The binder covers a patch of strands and loops on a polymer-forming protein from Celeribacter, where hydrophobic side chains lie beside glycines with exposed backbone. All structures and binding effects described here come from computation, not from experiment.

The target sequence: MINLRRVMDEDRVFSESGSYDGLIARDAVVQEGVELRLQGVVGGNLVVKRGALVYLDATVGGAIRNEGGRILPVRVLEAPFLESA

The starting binder, a nanobody: QVQLQESGGGLVQAGGSLRLSCAVSGSSFSDYRFGWYRQAPGKQREFVASILSDGSTYYRDSVKGRFTISRDNAKNTVYLQMNSLKPEDTAVYYCNANRFDPYNDYDNEVYWGQGTQVTVSS

In silico complex, binder last:
């Protein structure tokens, strides 16, 4: 029997580091090792894969599921300690 | 804590209209962002619309132009006006409230109502 949950696979997958500001009506997945600044709205779940780093400034209407990455508030990017490196 | 109670669902013919209400009790209403979601049998719950604390709104493309989310701060109530209903809109509709807590790096405050059934007959 083929998996009937195709909707979970196809929402928005971030496979490149960068930033996003907008609406994702379903789930957002941040792939392994991806570094992302995320703003706007995620209508579903936010899934953060192993080694991913998400600076979160988006509304997430569903669950945040951290599968071995890091999720930080955006103000961490503004901290002088991080800039001194 | 926030508690959400939806109402206004029912059976309606295609092309008709319904207005859903979500009564919000508990914490400060103005600090939260609200959304409407829906779930049809055998499917995942899907985003329909949201209204942010500043009043800005977001809609799923399939409902844009037909549905309107609004909030009434005096009544602590969120509404979903649904016009031009289609059989594909048949689902249990859920109210959602959310707030990102700056003191919990991974936690999202999320509250759900119990849902109200909307059935659109052809």
């Amino acid at each position: 029997m083929i998996n009937l949950r195709r909707v979970m696979d196809e929402d928005r997958v971030f496979s490149e580091s960068g930033s996003y500001d907008g609406l994702i009506a379903r789930d957002a997945v941040v792939q392994e090792g991806v570094e992302l600044r995320l703003q706007g709205v995620v209508g579903g779940n936010l899934v953060v894969k192993r080694g991913a780093l998400v600076y979160l400034d988006a509304t997430v209407g569903g669950a945040i599921r951290n599968e071995g990455g890091r999720i930080l508030p955006v103000r961490v990017l503004e901290a002088p300690f991080l800039e001194s490196a | 804590q926030v508690q959400l109670q939806e109402s206004g669902g029912g059976l309606v013919q295609a092309g008709g209209s319904l207005r859903l209400s979500c009564a919000v009790s508990g914490s400060s209403f103005s600090d939260y962002r609200f959304g409407w979601y829906r779930q049809a049998p055998g499917k995942q719950r899907e985003f329909v619309a949201s209204i942010l604390s500043d009043g800005s709104t977001y809609y799923r493309d399939s409902v844009k132009g037909r549905f309107t989310i609004s909030r009434d701060n005096a009544k602590n109530t969120v509404y979903l006006q649904m016009n031009s209903l289609k059989p594909e809109d048949t689902a249990v509709y859920y109210c959602n409230a959310n707030r990102f807590d700056p003191y919990n790096d991974y936690d999202n405050e999320v509250y759900w109502g119990q849902g109200t059934q909307v059935t659109v007959s052809s």

Numbering is sequential along each chain and follows no antibody scheme. Initially, the binder's framework residues Tyr37 and Phe47, with Tyr58 of CDR2, cover target Leu23, Val41, Gly43 and Gly61. CDR3 meets target Leu56, Thr59, Gly62, Ile64 and Ile71. Each step edits the running best binder and is compared with it, and only predicted improvements carry forward.

How would N98I, replacing a CDR3 asparagine that rests on target Thr59, change the binder's engagement? It is predicted to weaken engagement. No reliable bound arrangement emerges, but the site may suit a polar amide better than a branched hydrocarbon.

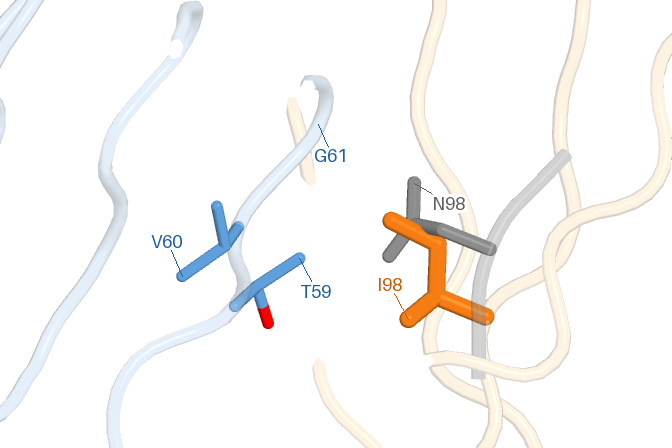
N98I near target Thr59, Val60 and Gly61, with the old side chain gray, the new one orange and target residues blue. The close-ups each come from a single predicted structure, whose polar contacts are dashed; a bond that most other predictions lack is treated as absent in the text.

Would a variant with Y58N, Y59W and D105Y be predicted to bind more weakly than the running best, or more strongly? Binder Tyr58 lies against target Leu23 and Val41, while binder Tyr59 grazes Leu23 and binder Asp105 grazes target Ile71 and Pro73. Much more weakly, the prediction says. The new contacts are uncertain, and although losing the ring at 58 could matter, the three effects cannot be separated.

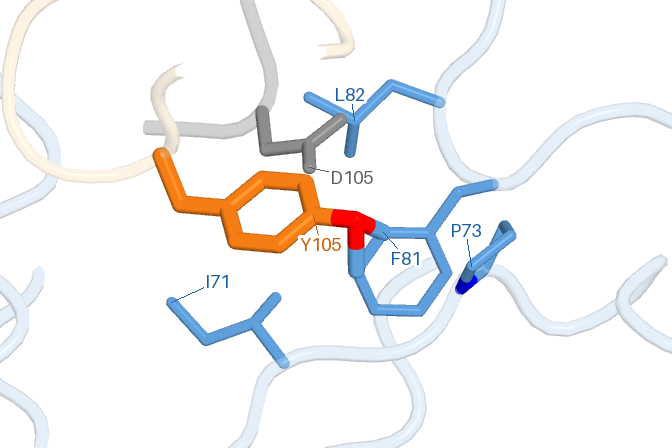
D105Y with target Ile71, Pro73, Phe81 and Leu82.

What happens to binding with V110L, where the CDR3 valine only brushes target Val60, Gly61 and Gly62? It is expected to stay put, so the edit is not kept. Leucine merely skims the two glycines, suggesting that extra hydrocarbon finds little to grip.

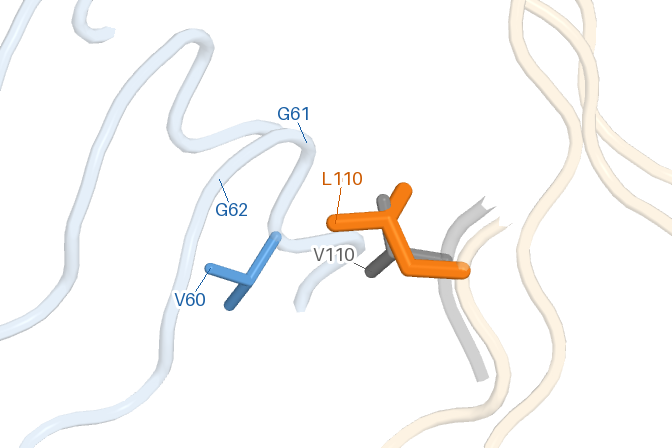
V110L beside target Val60, Gly61 and Gly62.

What verdict would you give Y58I with N108M? Binder Tyr58 covers target Leu23 and Val41, and CDR3's Asn108 touches target Ile64 while hydrogen-bonding to the Gly62 backbone. Unfavourable: predicted binding falls sharply. The variant cannot be placed with confidence, perhaps because it gives up both a ring and a hydrogen-bonding amide.

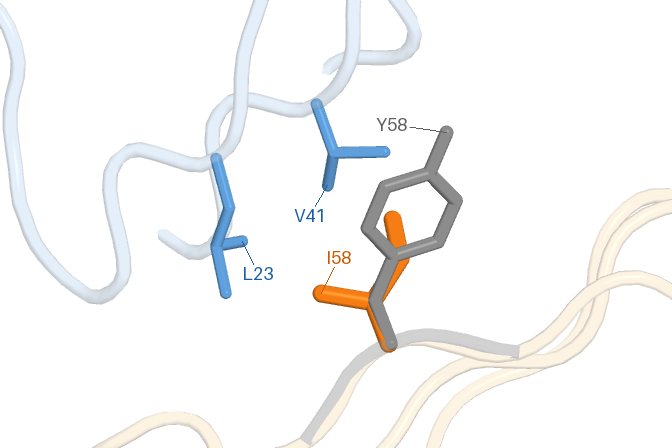
Y58I laid onto the earlier pose, with target Leu23 and Val41.

Could you help me understand how L52V, Y59F and N98G together affect recognition? In CDR2, Leu52 lightly touches target Val41 and Thr59, and Tyr59 brushes target Leu23; CDR3's Asn98 rests on target Thr59. Modelled recognition suffers badly. There are no trustworthy new contacts to inspect, though removing Asn98 is a plausible contributor, given the first step.

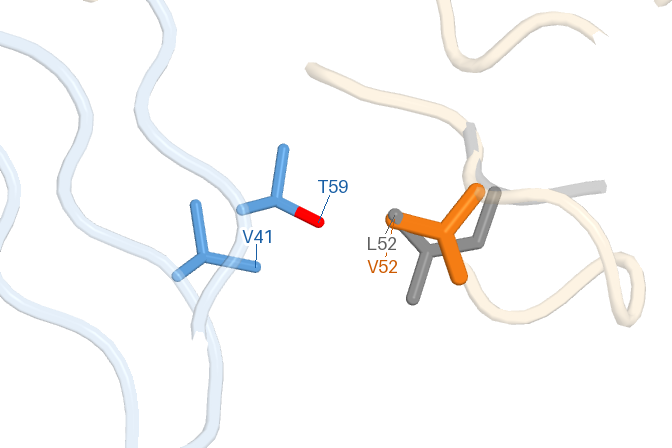
L52V laid onto the earlier pose, with target Val41 and Thr59.

How would Y58L alone, replacing the ring over target Leu23 and Val41, change engagement? Computed engagement weakens, and the binder's placement becomes uncertain. Leucine is hydrophobic too, so the position may need the broad, flat face of a ring.

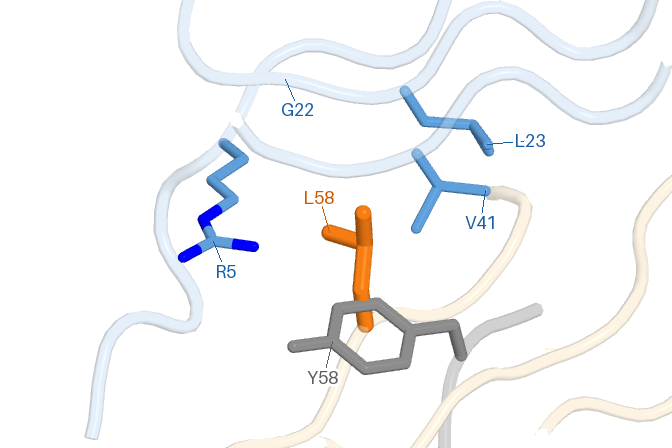
Y58L with target Arg5, Gly22, Leu23 and Val41.

Would N98S, F100L and N108D make predicted binding weaker or stronger? These CDR3 positions contact target Thr59, Leu56 and Ile64 respectively, and Asn108 also bonds to the target's Gly62 backbone. Far weaker, as computed. No convincing complex forms in the model; altering both amides may be costly, but no single edit can be blamed.

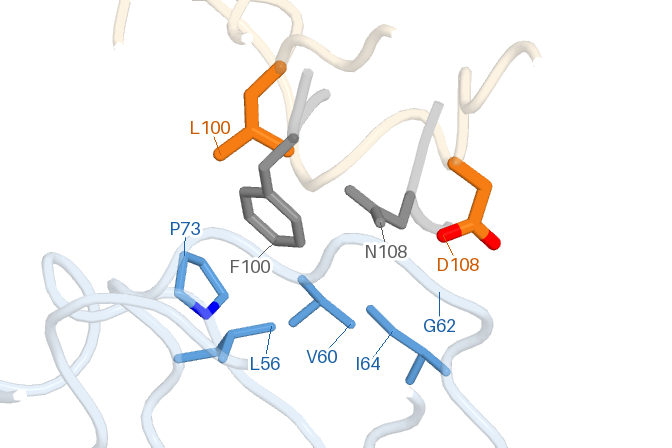
F100L and N108D laid onto the earlier pose, near target Leu56, Gly62 and Ile64.

What happens to binding with V110N, at the valine that skims target Val60, Gly61 and Gly62? It is predicted to go up, making this the running best. Asn110 hydrogen-bonds to the backbone of all three and sits against Gly61. Elsewhere, binder Asn98 gains a bond to the target's Val60 backbone, and the backbone of binder Asp61 gains one to target Asp9. An amide probably satisfies exposed peptide groups in this loop, which neither valine nor leucine can do.

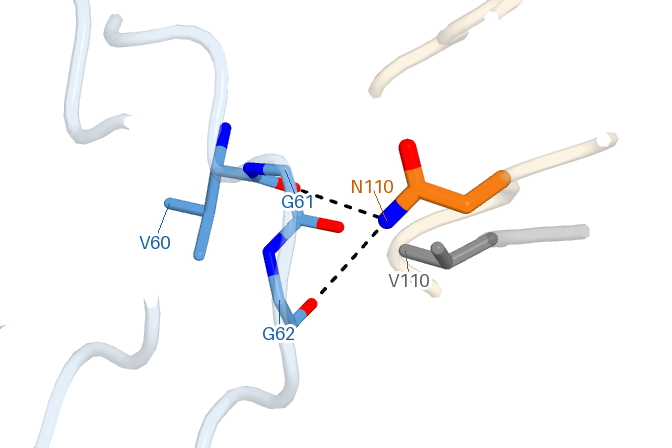
V110N beside target Val60, Gly61 and Gly62.

What is the verdict on S56Q with N108M? CDR2's Ser56 now hydrogen-bonds to target Arg5, while binder Asn108 bonds to the target backbone at Val60 and Gly62 and touches Ile64. Unfavourable: computed binding goes down. Gln56 finds no lasting partner, and Met108 lies against Val60 and Ile64 without the hydrogen bonds. Binder Tyr37 and Asn98 also lose their bonds to the target backbone, suggesting that a wider polar network loosens.

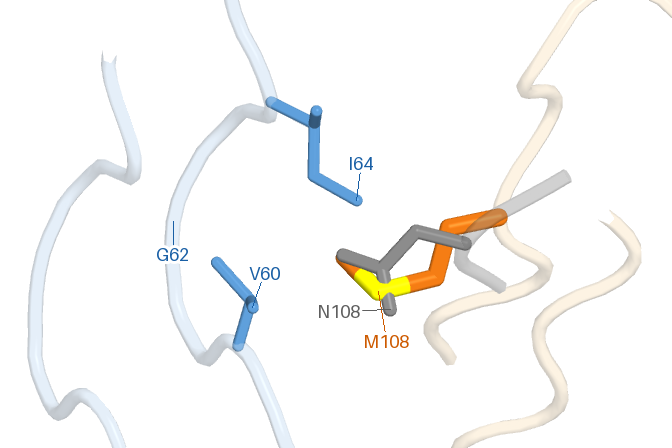
N108M with target Val60, Gly62 and Ile64.

I wonder what S56E and Y58F do to recognition? Both old residues hydrogen-bond to target Arg5, and the tyrosine lies across target Arg5, Gly22, Leu23, Gly40 and Val41. Predicted recognition improves, and both edits are kept. Glu56 forms a salt bridge with Arg5, while Phe58 preserves the ring's packing without the hydroxyl. Charge pairing may account for the gain, though neither edit is tested alone.

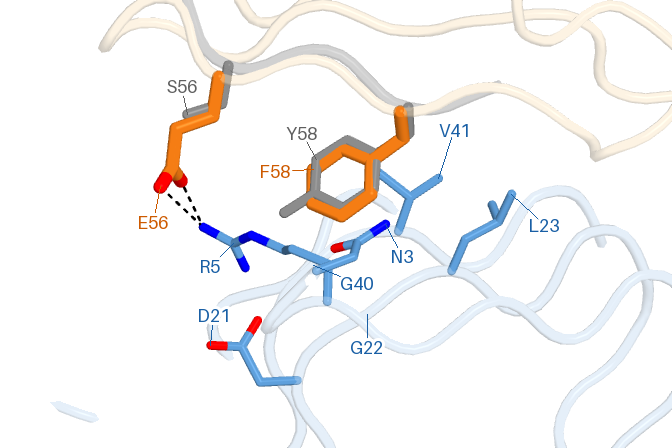
Y58F and S56E near target Arg5, Asp21, Leu23 and Val41.

How would P102F change engagement, given that this CDR3 proline has no stable contact with the target? It leaves modelled engagement about unchanged and is set aside. Phe102 reaches target Leu56, Ile71, Leu72 and Pro73, so the contacts do not explain the flat result.

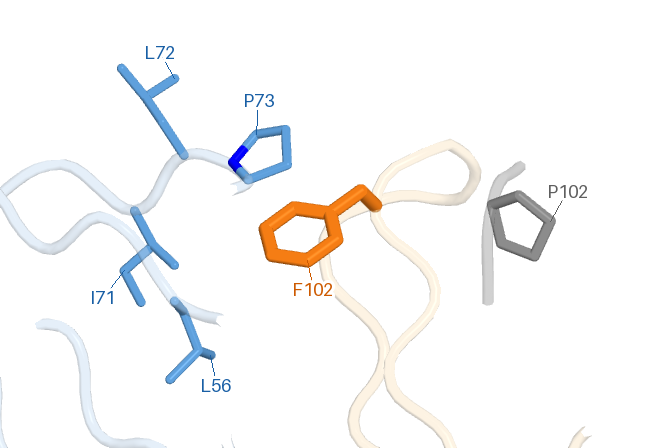
P102F with target Leu56, Ile71, Leu72 and Pro73, the old binder laid onto the new pose.

Would F58M, at the ring spanning target Arg5, Gly22, Leu23, Gly40 and Val41, be expected to give weaker or stronger binding? Weaker, as modelled. Methionine touches the same residues, but binder Tyr37 loses its hydrogen bond to target Gly43, and binder Phe47 its packing there. A flexible chain may brace the neighbouring framework less well than a rigid ring.

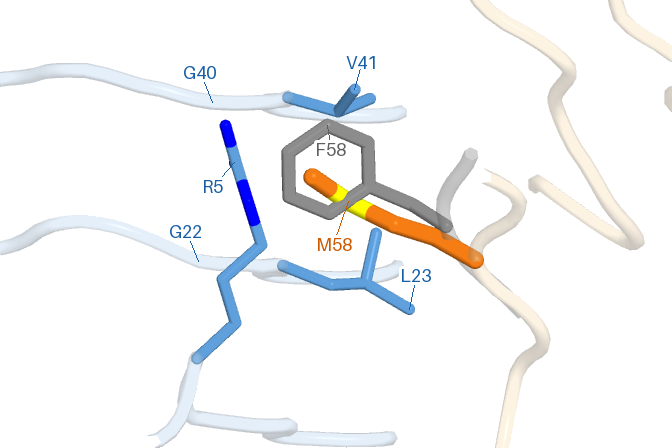
F58M among target Arg5, Gly22, Leu23, Gly40 and Val41.

What happens to binding with L52F, F58N and P102S? Binder Leu52 grazes target Val41 and Thr59, binder Phe58 covers the patch around target Leu23, and binder Pro102 has no regular partner. Binding is expected to drop steeply. The bound geometry is unresolved, but a small polar residue at 58 probably suits that patch poorly, and the other edits may contribute.

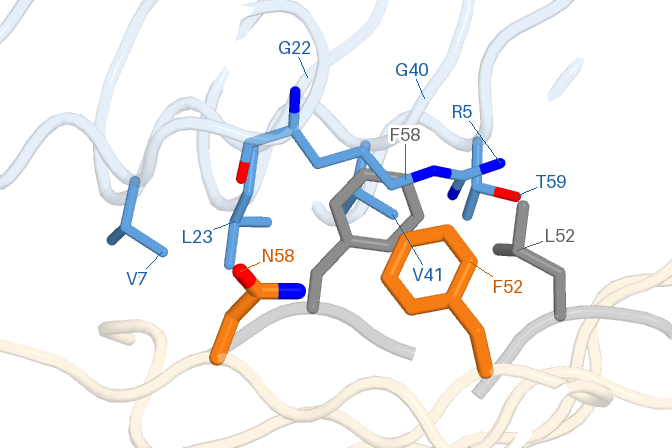
F58N and L52F near target Arg5, Leu23, Val41 and Thr59.

How would you judge F58V with P102L, replacing the same ring over target Leu23 and the same unengaged proline? Strongly unfavourable for predicted binding. No dependable arrangement is found. Valine is probably too short to stand in for the ring, although the proline edit could share responsibility.

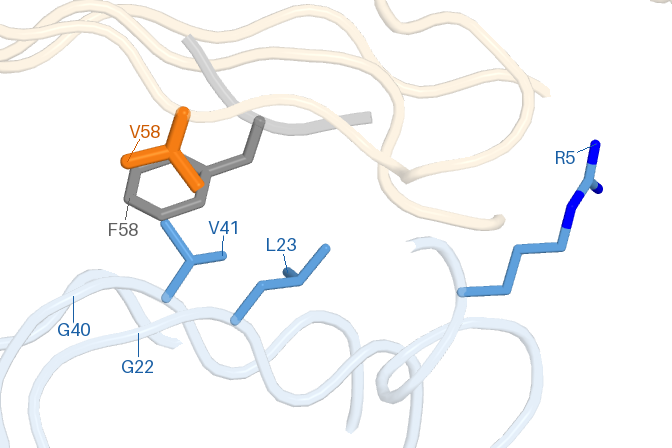
F58V with target Arg5, Gly22, Leu23, Gly40 and Val41.

Can you explain how D105G, at a CDR3 aspartate with no persistent target contact, affects recognition? Computed recognition improves, and the edit carries forward. Glycine makes no lasting contact either. Binder Glu56 switches its salt bridge from target Arg5 to Arg6, which binder Phe58 now also touches, while binder Arg33 loses a hydrogen bond to target Thr59. Local contacts offer no explanation; added loop freedom or the removal of a charge may help.

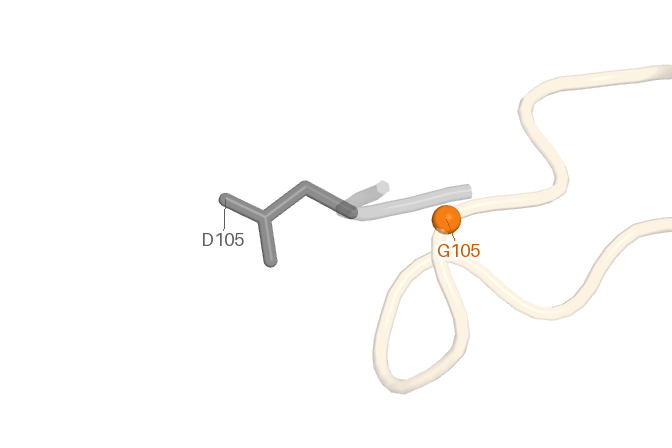
D105G, the old binder laid onto the new pose, with no target residue close enough to draw.

How would S53R, F100L and P102F change engagement? CDR2's Ser53 has no firm partner, while CDR3's Phe100 and Pro102 rest on target Leu56 and Pro73 respectively. The edits are predicted to strengthen engagement, and all three are kept. Arg53 forms a salt bridge with target Asp57, Leu100 retains target Leu56, and Phe102 covers target Ile71, Leu72 and Pro73. Binder Tyr106 also settles onto target Ile64 and Ile71. Charge pairing and broader packing may both help, but the credit cannot be divided, and P102F alone was neutral in an earlier design.

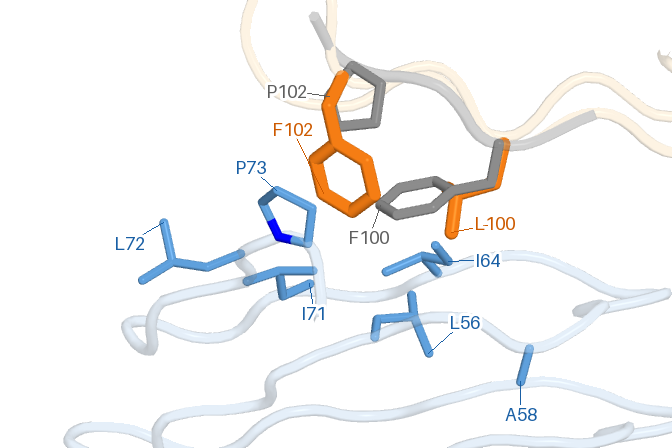
F100L and P102F near target Leu56, Ile71, Leu72 and Pro73.

This is the best design overall, carrying S53R, S56E, Y58F, F100L, P102F, D105G and V110N. It has a confidently modelled interface and is predicted to bind far better than the start.

Its sequence: QVQLQESGGGLVQAGGSLRLSCAVSGSSFSDYRFGWYRQAPGKQREFVASILRDGETFYRDSVKGRFTISRDNAKNTVYLQMNSLKPEDTAVYYCNANRLDFYNGYDNENYWGQGTQVTVSS

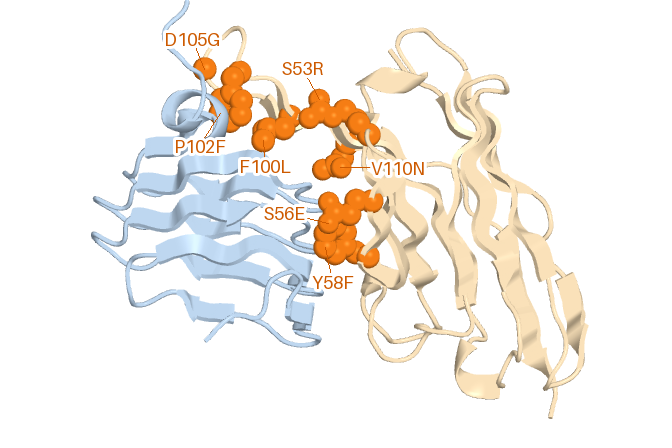
The whole final complex, with the target pale blue, the binder pale orange and side chains that differ from the start as orange spheres.

What does this target want from a binder? The predictions favour asparagines at binder positions 98, 108 and 110, hydrogen-bonding to the target backbone from Val60 to Gly62. They favour an aromatic ring at 58 over target Leu23 and Val41, with binder Phe47 and Tyr37 extending the contact to target Gly43. Hydrophobic side chains at 100, 102 and 106 cover target Leu56, Ile64 and Ile71 through Pro73, and glycine is preferred to aspartate at 105.

Complementary charges also appear useful, though they are tested only alongside other edits: binder Arg53 pairs with target Asp57, and binder Glu56 is back with target Arg5 in the final complex. The predictions argue against non-aromatic residues at 58, against trading backbone-binding amides for hydrophobic side chains, and against assuming that more contact always means tighter binding.